Client: Which surface of the target does this binder cover?

Consultant: A patch of loops and neighbouring helices on sulfite reductase from Desulfobacterales, offering hydrophobic side chains, exposed backbone and an arginine. All structures and binding effects here are computed predictions, not laboratory measurements.

Client: The target sequence is: MAEATFQGKTFTIDEDGFLEDYETGKCEEWIQFVKDQEGIDELNDEHRKVLNVLQDYYEKNGIAPMVRVLSKVTKFKLKHIYELFPSGPGKGACKMAGLPKPTGCV

The starting minibinder, 88 residues long, is: SWRRRLRRLIRYLKRNAHLLSKAGRDQYLFLIQLNGLPDITKAEAAEDVEAHIRNWEEIRRKSKSPAERRIAEEAIRRLREILRELRQ

Computed backbone of the complex, before any changes:
């Protein structure tokens, strides 16, 4: 268990840098923290669409969508998701959305 | 059909979900997601099934529960059968 601080807010993170607790730690400050680590200049509407789909899916189902489901629901090809999130749908988009690290990413 | 075999595997895992670790339950939920993709090609499904096999092999290797290890072994067997059908 480790901590990170961004813009005056402290987050508990796991060994891979994912939020420990989605409900208490998800917030705009977390999104901006991961955005800066990813080197993304500004989050556009396409970034926000991916993040919203991930959060909505996780809240409804208790688990992140697999990559093919994310691609289908957003209507973005996997290549485009990598263009939006350089570290990909798992280490990039899921982390930024505040989701826990997916077990067995598919 | 491979989808019928997948649905049967999902029902087997549902009946045994109380014996699964978080990792095992996550894999069960991912299989439900795979089953819900109406437009997936056989090639795409085979890729996903291969990944599921690798994940269940890891669960079998790491689990300290004999019951979960047996469930993982059965899941792997059924997934390999599904994979063979996808590649026909």
């Amino acid at each position: 268990m480790a901590e990170a601080t961004f813009q005056g807010k402290t987050f508990t993170i796991d060994e891979d840098g994912f939020l420990e607790d989605y409900e208490t730690g998800k917030c705009e400050e977390w999104i901006q923290f991961v955005k800066d680590q990813e080197g993304i200049d500004e989050l556009n509407d396409e970034h926000r669409k991916v993040l919203n789909v991930l959060q909505d899916y996780y809240e409804k189902n208790g688990i992140a969508p697999m990559v093919r489901v994310l691609s289908k629901v957003t209507k973005f090809k996997l290549k485009h998701i990598y263009e939006l999130f350089p570290s990909g749908p798992g280490k990039g988009a899921c982390k930024m959305a505040g989701l826990p690290k997916p077990t067995g990413c598919v | 059909s491979w989808r019928r075999r997948l649905r049967r595997l999902i029902r087997y895992l549902k009946r045994n979900a109380h014996l699964l670790s978080k990792a095992g339950r996550d894999q069960y939920l991912f299989l439900i997601q795979l089953n819900g993709l109406p437009d997936i090609t056989k090639a795409e499904a085979a890729e996903d099934v291969e990944a599921h096999i690798r994940n269940w092999e890891e669960i079998r290797r790491k689990s300290k529960s004999p019951a979960e290890r047996r469930i993982a072994e059965e899941a792997i067997r059924r997934l390999r059968e599904i994979l063979r059908e996808l590649r026909q």

How do they meet?

Consultant: The binder's second helix lies across target Ile63, Met66 and Thr103. The following loop and third helix surround target Arg68, and that helix also reaches target Gly104 and Val106. Each round modifies the template, the best design so far, and substitutions carry forward only when they improve on it.

Client: In short, what is the expected effect of L29V with E44L?

Consultant: They are expected to diminish binding greatly. In the template, binder Leu29 rests against target Ile63, and Glu44 on the third helix forms a salt bridge with target Arg68. Valine is shorter and leucine is uncharged, so either could be responsible. The variant has no reliable docking arrangement from which to read new contacts.

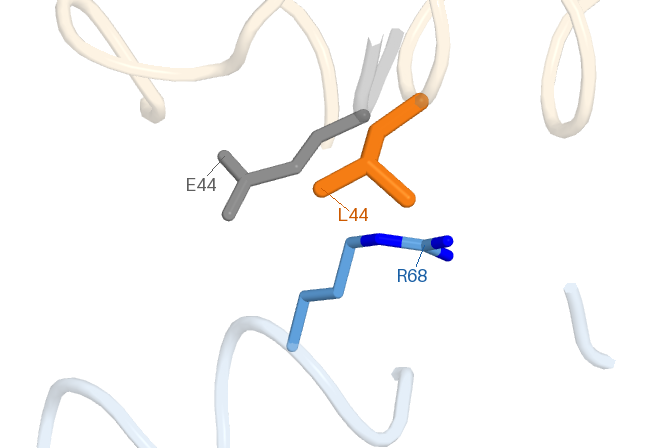
E44L beside target Arg68, with the old side chain gray, the new one orange and target residues blue. In every panel, a dashed line is a polar contact in that particular model; the text goes by what most predictions agree on, which may be fewer bonds.

Client: Does K22R with F30Y weaken the interaction?

Consultant: No, it is predicted to tighten, and both enter the template. On the second helix, Lys22 only grazes target Thr103, whereas Arg22 hydrogen bonds to the backbone of target Lys101. Tyr30 keeps the phenylalanine's contacts with target Ile63 and Val106 but loses Met66. Binder Asn55 gains a hydrogen bond to the backbone of target Cys105, while binder Asp26 loses packing against target Thr103. The new bonds may explain the gain, but neither substitution can be credited alone.

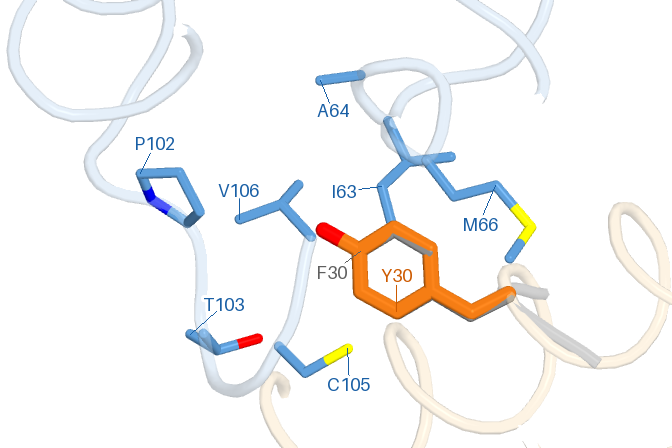
F30Y among target residues including Ile63, Met66 and Val106.

Client: Could L37A with E44K weaken binding?

Consultant: Yes, a large loss is predicted. The binder's loop residue Leu37 lies against target Arg68 and Val69, and binder Glu44 pairs with that arginine. Alanine removes hydrophobic bulk and lysine reverses the charge, which may be why the variant finds no convincing position on the target.

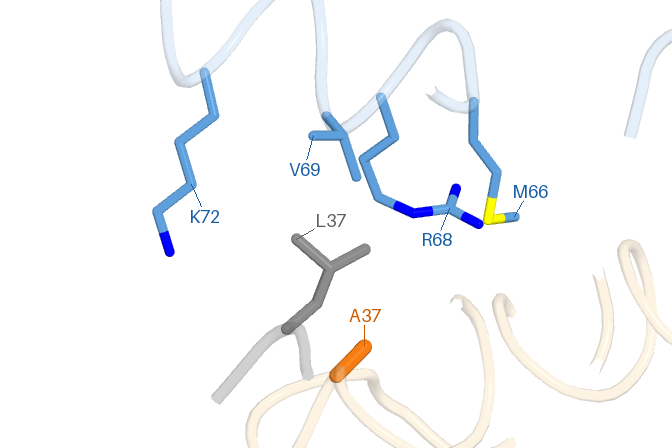
L37A near target Met66, Arg68, Val69 and Lys72.

Client: What should Y30I do to binding?

Consultant: It is expected to diminish it sharply. Binder Ile30 still touches target Ile63 but trades Val106 for Met66, and binder Asn55 loses its bond to target Cys105. Both phenylalanine and tyrosine reach target Val106, suggesting that an aromatic ring spans this patch better than a short, branched chain.

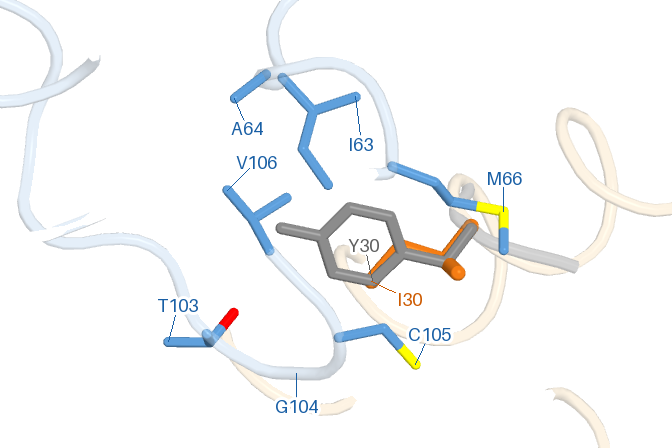
Y30I with target residues including Ile63, Met66, Cys105 and Val106.

Client: Does L37N weaken the interaction?

Consultant: Yes, it is predicted to weaken greatly, leaving no dependable bound structure. Asparagine is close to leucine in size but polar. Since this substitution stands alone, I infer that target Val69 and the hydrocarbon stem of Arg68 need a nonpolar partner in the binder's loop.

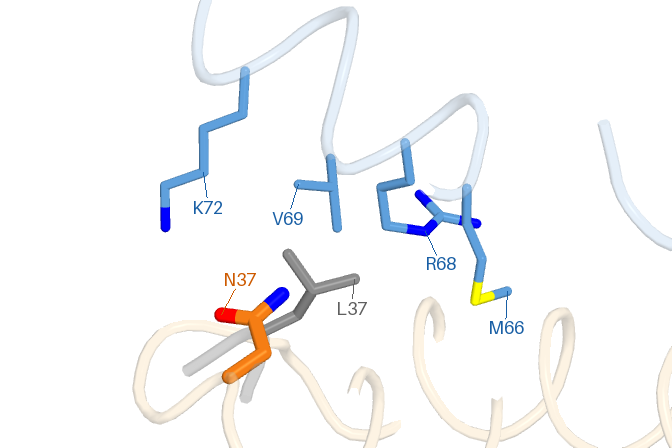
L37N facing target Met66, Arg68, Val69 and Lys72.

Client: Could R22I with Q33W loosen the complex?

Consultant: Yes, severely, according to the prediction. Gln33, on the second helix, nestles against target Tyr57, Pro65, Met66 and Val69 and hydrogen bonds to the backbone of Ala64 and Met66. Bulky tryptophan cannot copy an amide's paired donor and acceptor, and isoleucine cannot make binder Arg22's bond to target Lys101. Either might matter; the variant's placement is too uncertain to say more.

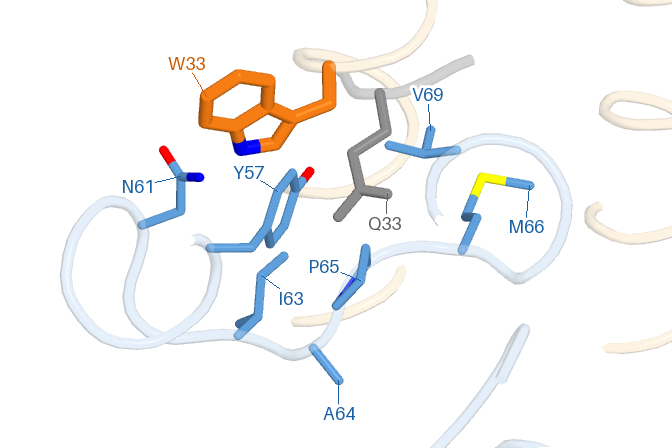
Q33W among target residues including Tyr57, Ala64, Pro65 and Met66.

Client: What is the expected effect of D26H?

Consultant: Binding is expected to diminish. Like aspartate, His26 on the second helix touches target Ile63 and hydrogen bonds to Thr103, so the contacts do not explain the loss. The missing negative charge is one possibility.

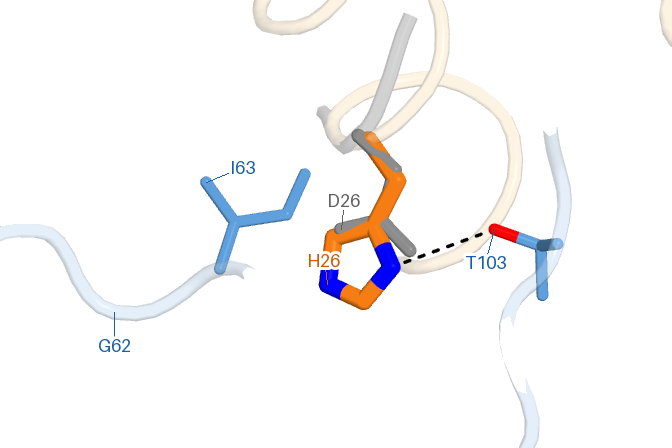
D26H beside target Gly62, Ile63 and Thr103.

Client: Does R25A with D26W weaken the interaction?

Consultant: Yes, the modelled interaction is much weaker. Binder Arg25 brushes target Gly62, while alanine makes no lasting contact. Binder Trp26 spreads over target Ile63, Pro102 and Thr103 but gives up the aspartate's hydrogen bond to Thr103. Extra surface may not repay that polar loss, though the two substitutions cannot be separated.

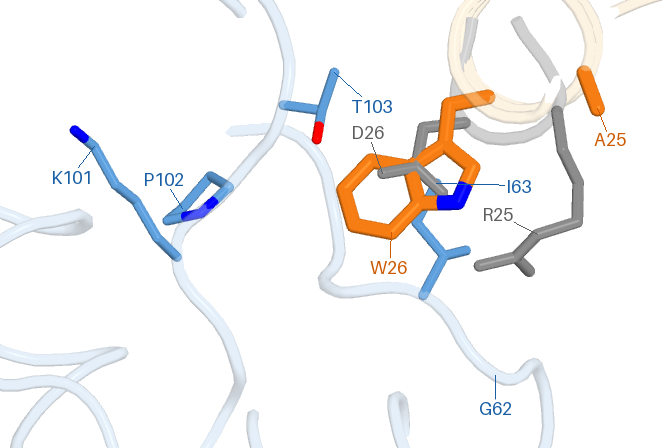
D26W and R25A near target Gly62, Ile63, Pro102 and Thr103.

Client: Could L34I with E47V weaken binding?

Consultant: Yes, it is predicted to fall steeply. Ile34 on the second helix meets target Met66 more fully than leucine does, but Val47 on the third loses the glutamate's salt bridge to target Arg68. Binder Tyr30 shifts from target Val106 to Met66, binder Asp26 gains packing against target Thr103, and binder Asn55 loses its bond to target Cys105. The losses plausibly outweigh the added packing.

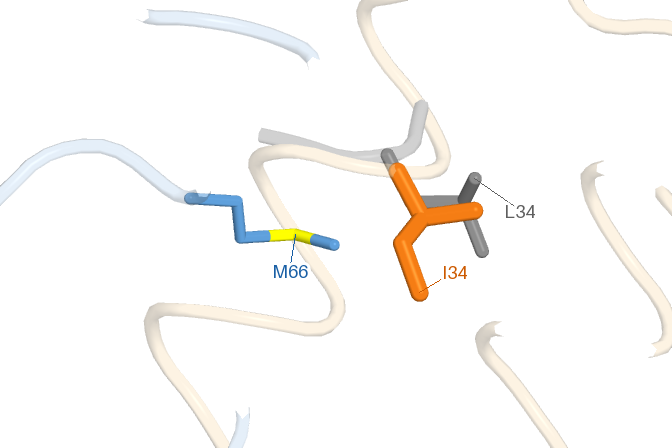
L34I next to target Met66.

Client: Briefly, what do you expect from N35D with P38E?

Consultant: They are expected to enhance binding, and both join the template. Neither asparagine nor aspartate at position 35, on the second helix, steadily touches the target. In the binder's loop, Pro38 skims target Lys72, and Glu38 has no stable partner. Direct contacts therefore offer no explanation. Added negative charge might attract target Arg68 and Lys72 from a distance.

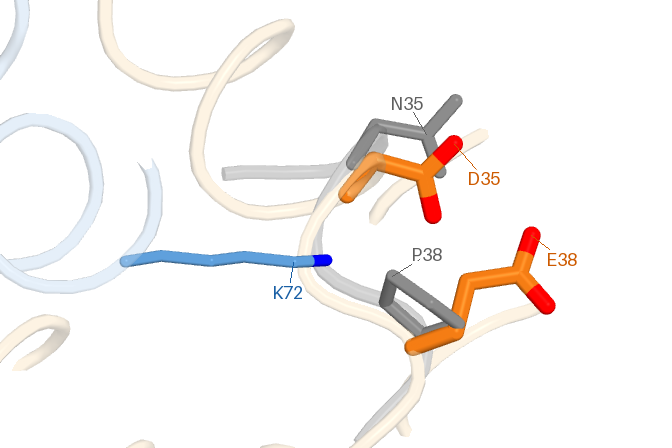
P38E and N35D with target Lys72.

Client: Does E47R weaken the interaction?

Consultant: Yes, the predicted weakening is large. Binder Glu47's salt bridge to target Arg68 gives way to two positive charges side by side, and binder Asn55 loses its bond to target Cys105. Replacing attraction with repulsion is the likely cause.

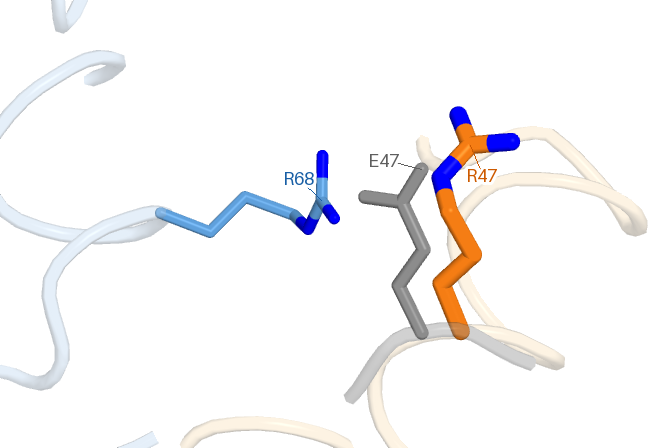
E47R beside target Arg68.

Client: Could L29F with Q33Y weaken it?

Consultant: Yes, computed binding is far poorer, and no trustworthy complex emerges. Both enlarge side chains on the second helix: Leu29 against target Ile63, and Gln33 against the backbone of target Ala64 and Met66. An aromatic ring may again be a poor replacement for that amide, although both such variants carry a second substitution.

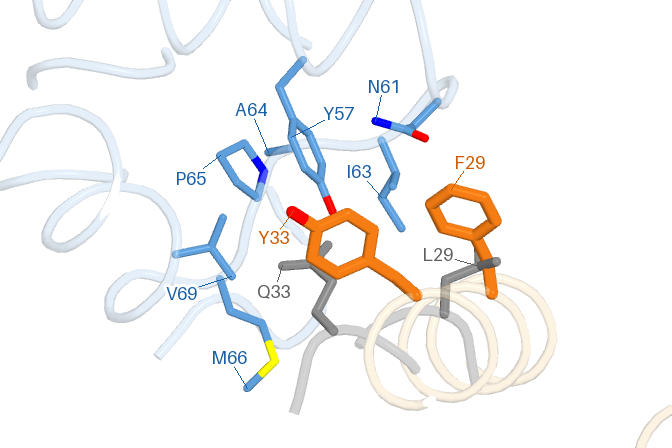
Q33Y and L29F near target Tyr57, Ile63, Ala64 and Met66.

Client: What effect should L34V with N55G have?

Consultant: They are expected to diminish binding greatly. Binder Val34 makes fuller contact with target Met66 than leucine does. Gly55, however, loses the asparagine's contact with target Gly104 and its bond to the Cys105 backbone, and glycine may also loosen the third helix. Valine could share the blame, since branching near the backbone suits helices poorly.

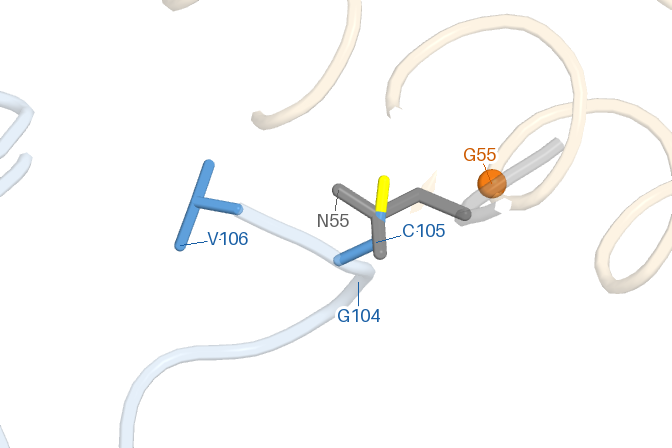
N55G alongside target Gly104, Cys105 and Val106.

Client: Does D26E with A67E weaken the interaction?

Consultant: No, it is predicted to be essentially unaffected, so the template stays. Binder Glu26 keeps the aspartate's contacts and adds packing and a backbone hydrogen bond at target Thr103. Position 67, on the binder's fourth helix, has no steady target contact either way. Either acid seems acceptable at 26, and added contacts need not bring a gain.

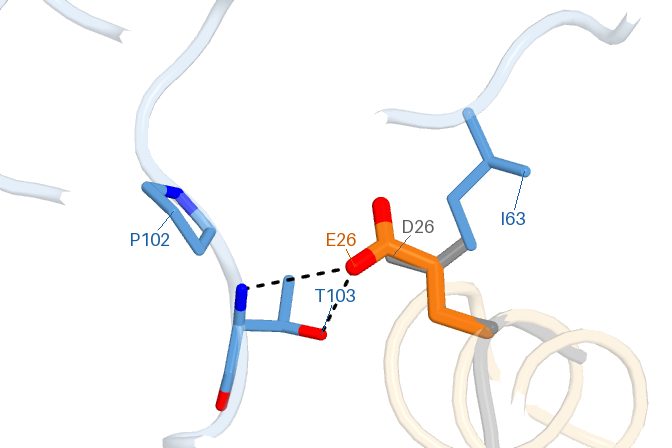
D26E beside target Ile63, Pro102 and Thr103.

Client: Could H52F weaken binding?

Consultant: Unlikely; it is predicted to strengthen it, and becomes part of the template. His52 on the third helix hardly reaches target Val106, whereas phenylalanine settles against both Met66 and Val106. Binder Tyr30 also gains contact with target Met66. A nonpolar ring probably completes this hydrophobic cluster better than polar histidine.

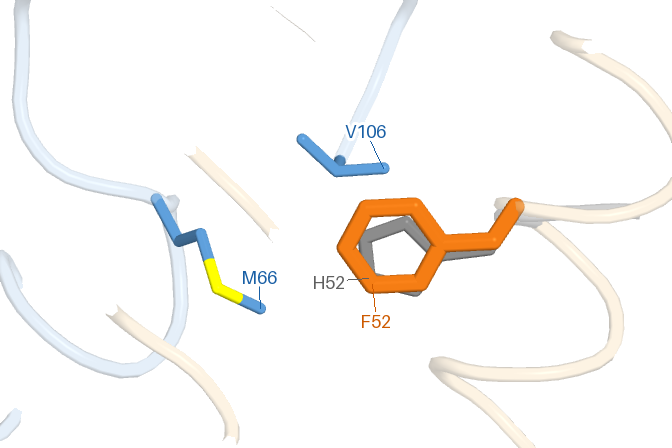
H52F with target Met66 and Val106.

Client: What is the expected effect of N55Y?

Consultant: It is expected to diminish binding. Binder Tyr55 lies against target Gly104 and Cys105 but lacks the asparagine's backbone hydrogen bond. Binder Arg22 also loses its hold on target Lys101 and Thr103, and binder Tyr30 exchanges target Val106 for Gly104. The larger ring may disturb the fit along this whole target loop.

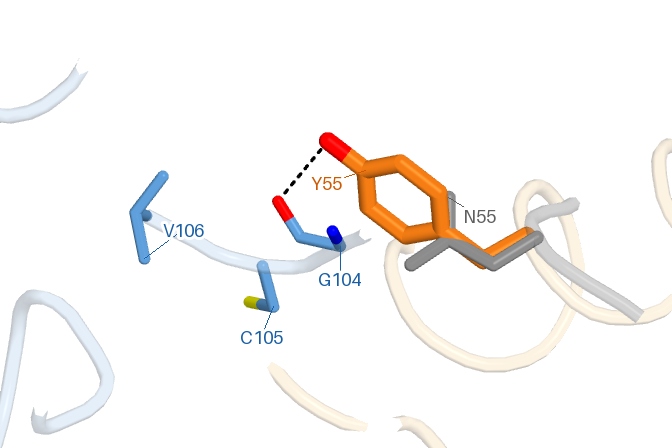
N55Y alongside target Gly104, Cys105 and Val106.

Client: Does L29W weaken the interaction?

Consultant: Yes, in the prediction it does. Binder Trp29 touches target Ile63, as leucine does. Binder Gln33 gains a hydrogen bond to target Tyr57, but binder Tyr30 loses target Met66. The added bulk may unsettle neighbouring packing, though these mixed changes give no firm explanation.

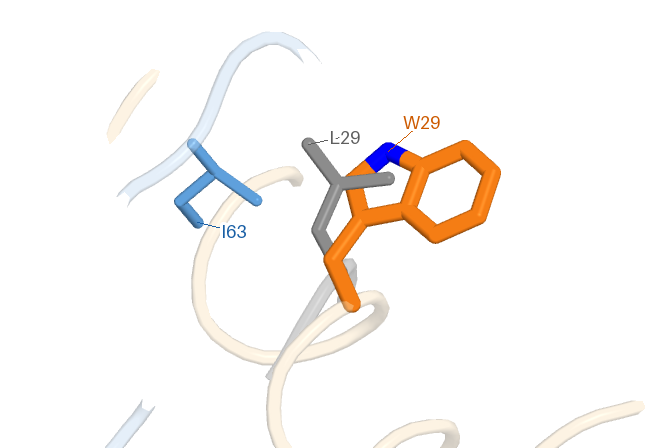
L29W next to target Ile63.

Client: Could D26S with L37R weaken it?

Consultant: Yes, a large loss is expected, and the variant cannot be placed with confidence. In the template, Leu37 lies against target Arg68, Val69 and Lys72, so arginine would bring positive charge to an already positive patch. Serine shortens and neutralizes binder Asp26, the partner of target Thr103. Either could contribute.

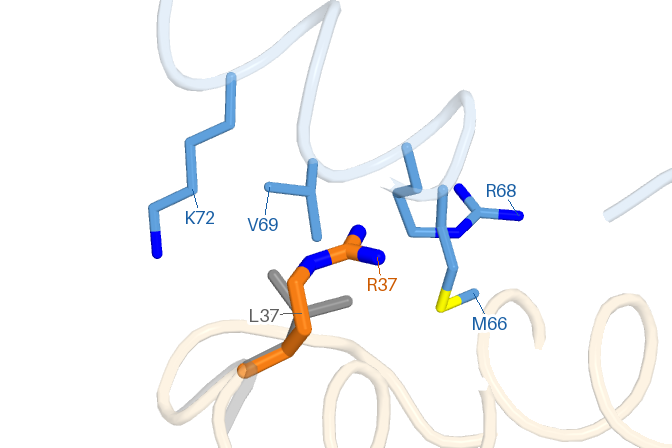
L37R, with the variant laid onto the template's pose, near target Met66, Arg68, Val69 and Lys72.

Client: Which design comes out best overall?

Consultant: The one carrying K22R, F30Y, N35D, P38E and H52F. It is predicted to bind far better than the starting design, with a confidently modelled interface. Its sequence is: SWRRRLRRLIRYLKRNAHLLSRAGRDQYLYLIQLDGLEDITKAEAAEDVEAFIRNWEEIRRKSKSPAERRIAEEAIRRLREILRELRQ

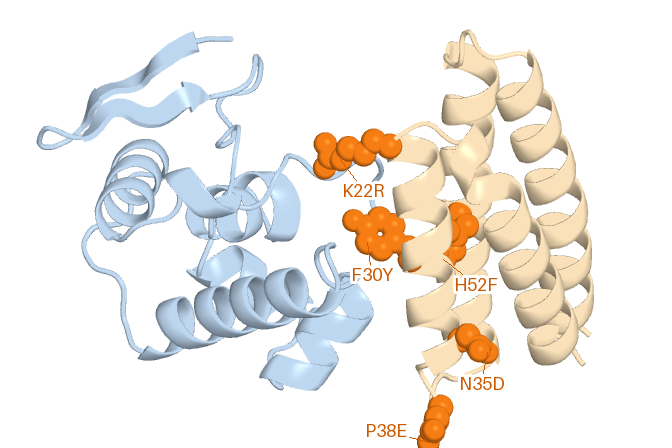
The whole final complex, with the target pale blue, the binder pale orange and side chains that differ from the start as orange spheres.

Client: What does this target want from a binder?

Consultant: The predictions favor acids around target Arg68, supplied by binder Glu44, Glu47 and Asp48, with nonpolar Leu37 and Ile40 alongside. Further acids at binder positions 35 and 38 appear helpful as a pair. Over target Ile63, Met66 and Val106, they favor aromatic rings at binder positions 30 and 52 and a moderately sized leucine at 29.

They also favor polar side chains that fit the target's loops: binder Gln33, Asn55 and Arg22 bonding to exposed backbone, and an acid at 26 meeting target Thr103. They argue against positive charge near target Arg68, a polar residue at binder position 37, losing the ring at 30, and bulky rings at 29, 55 and probably 26 and 33.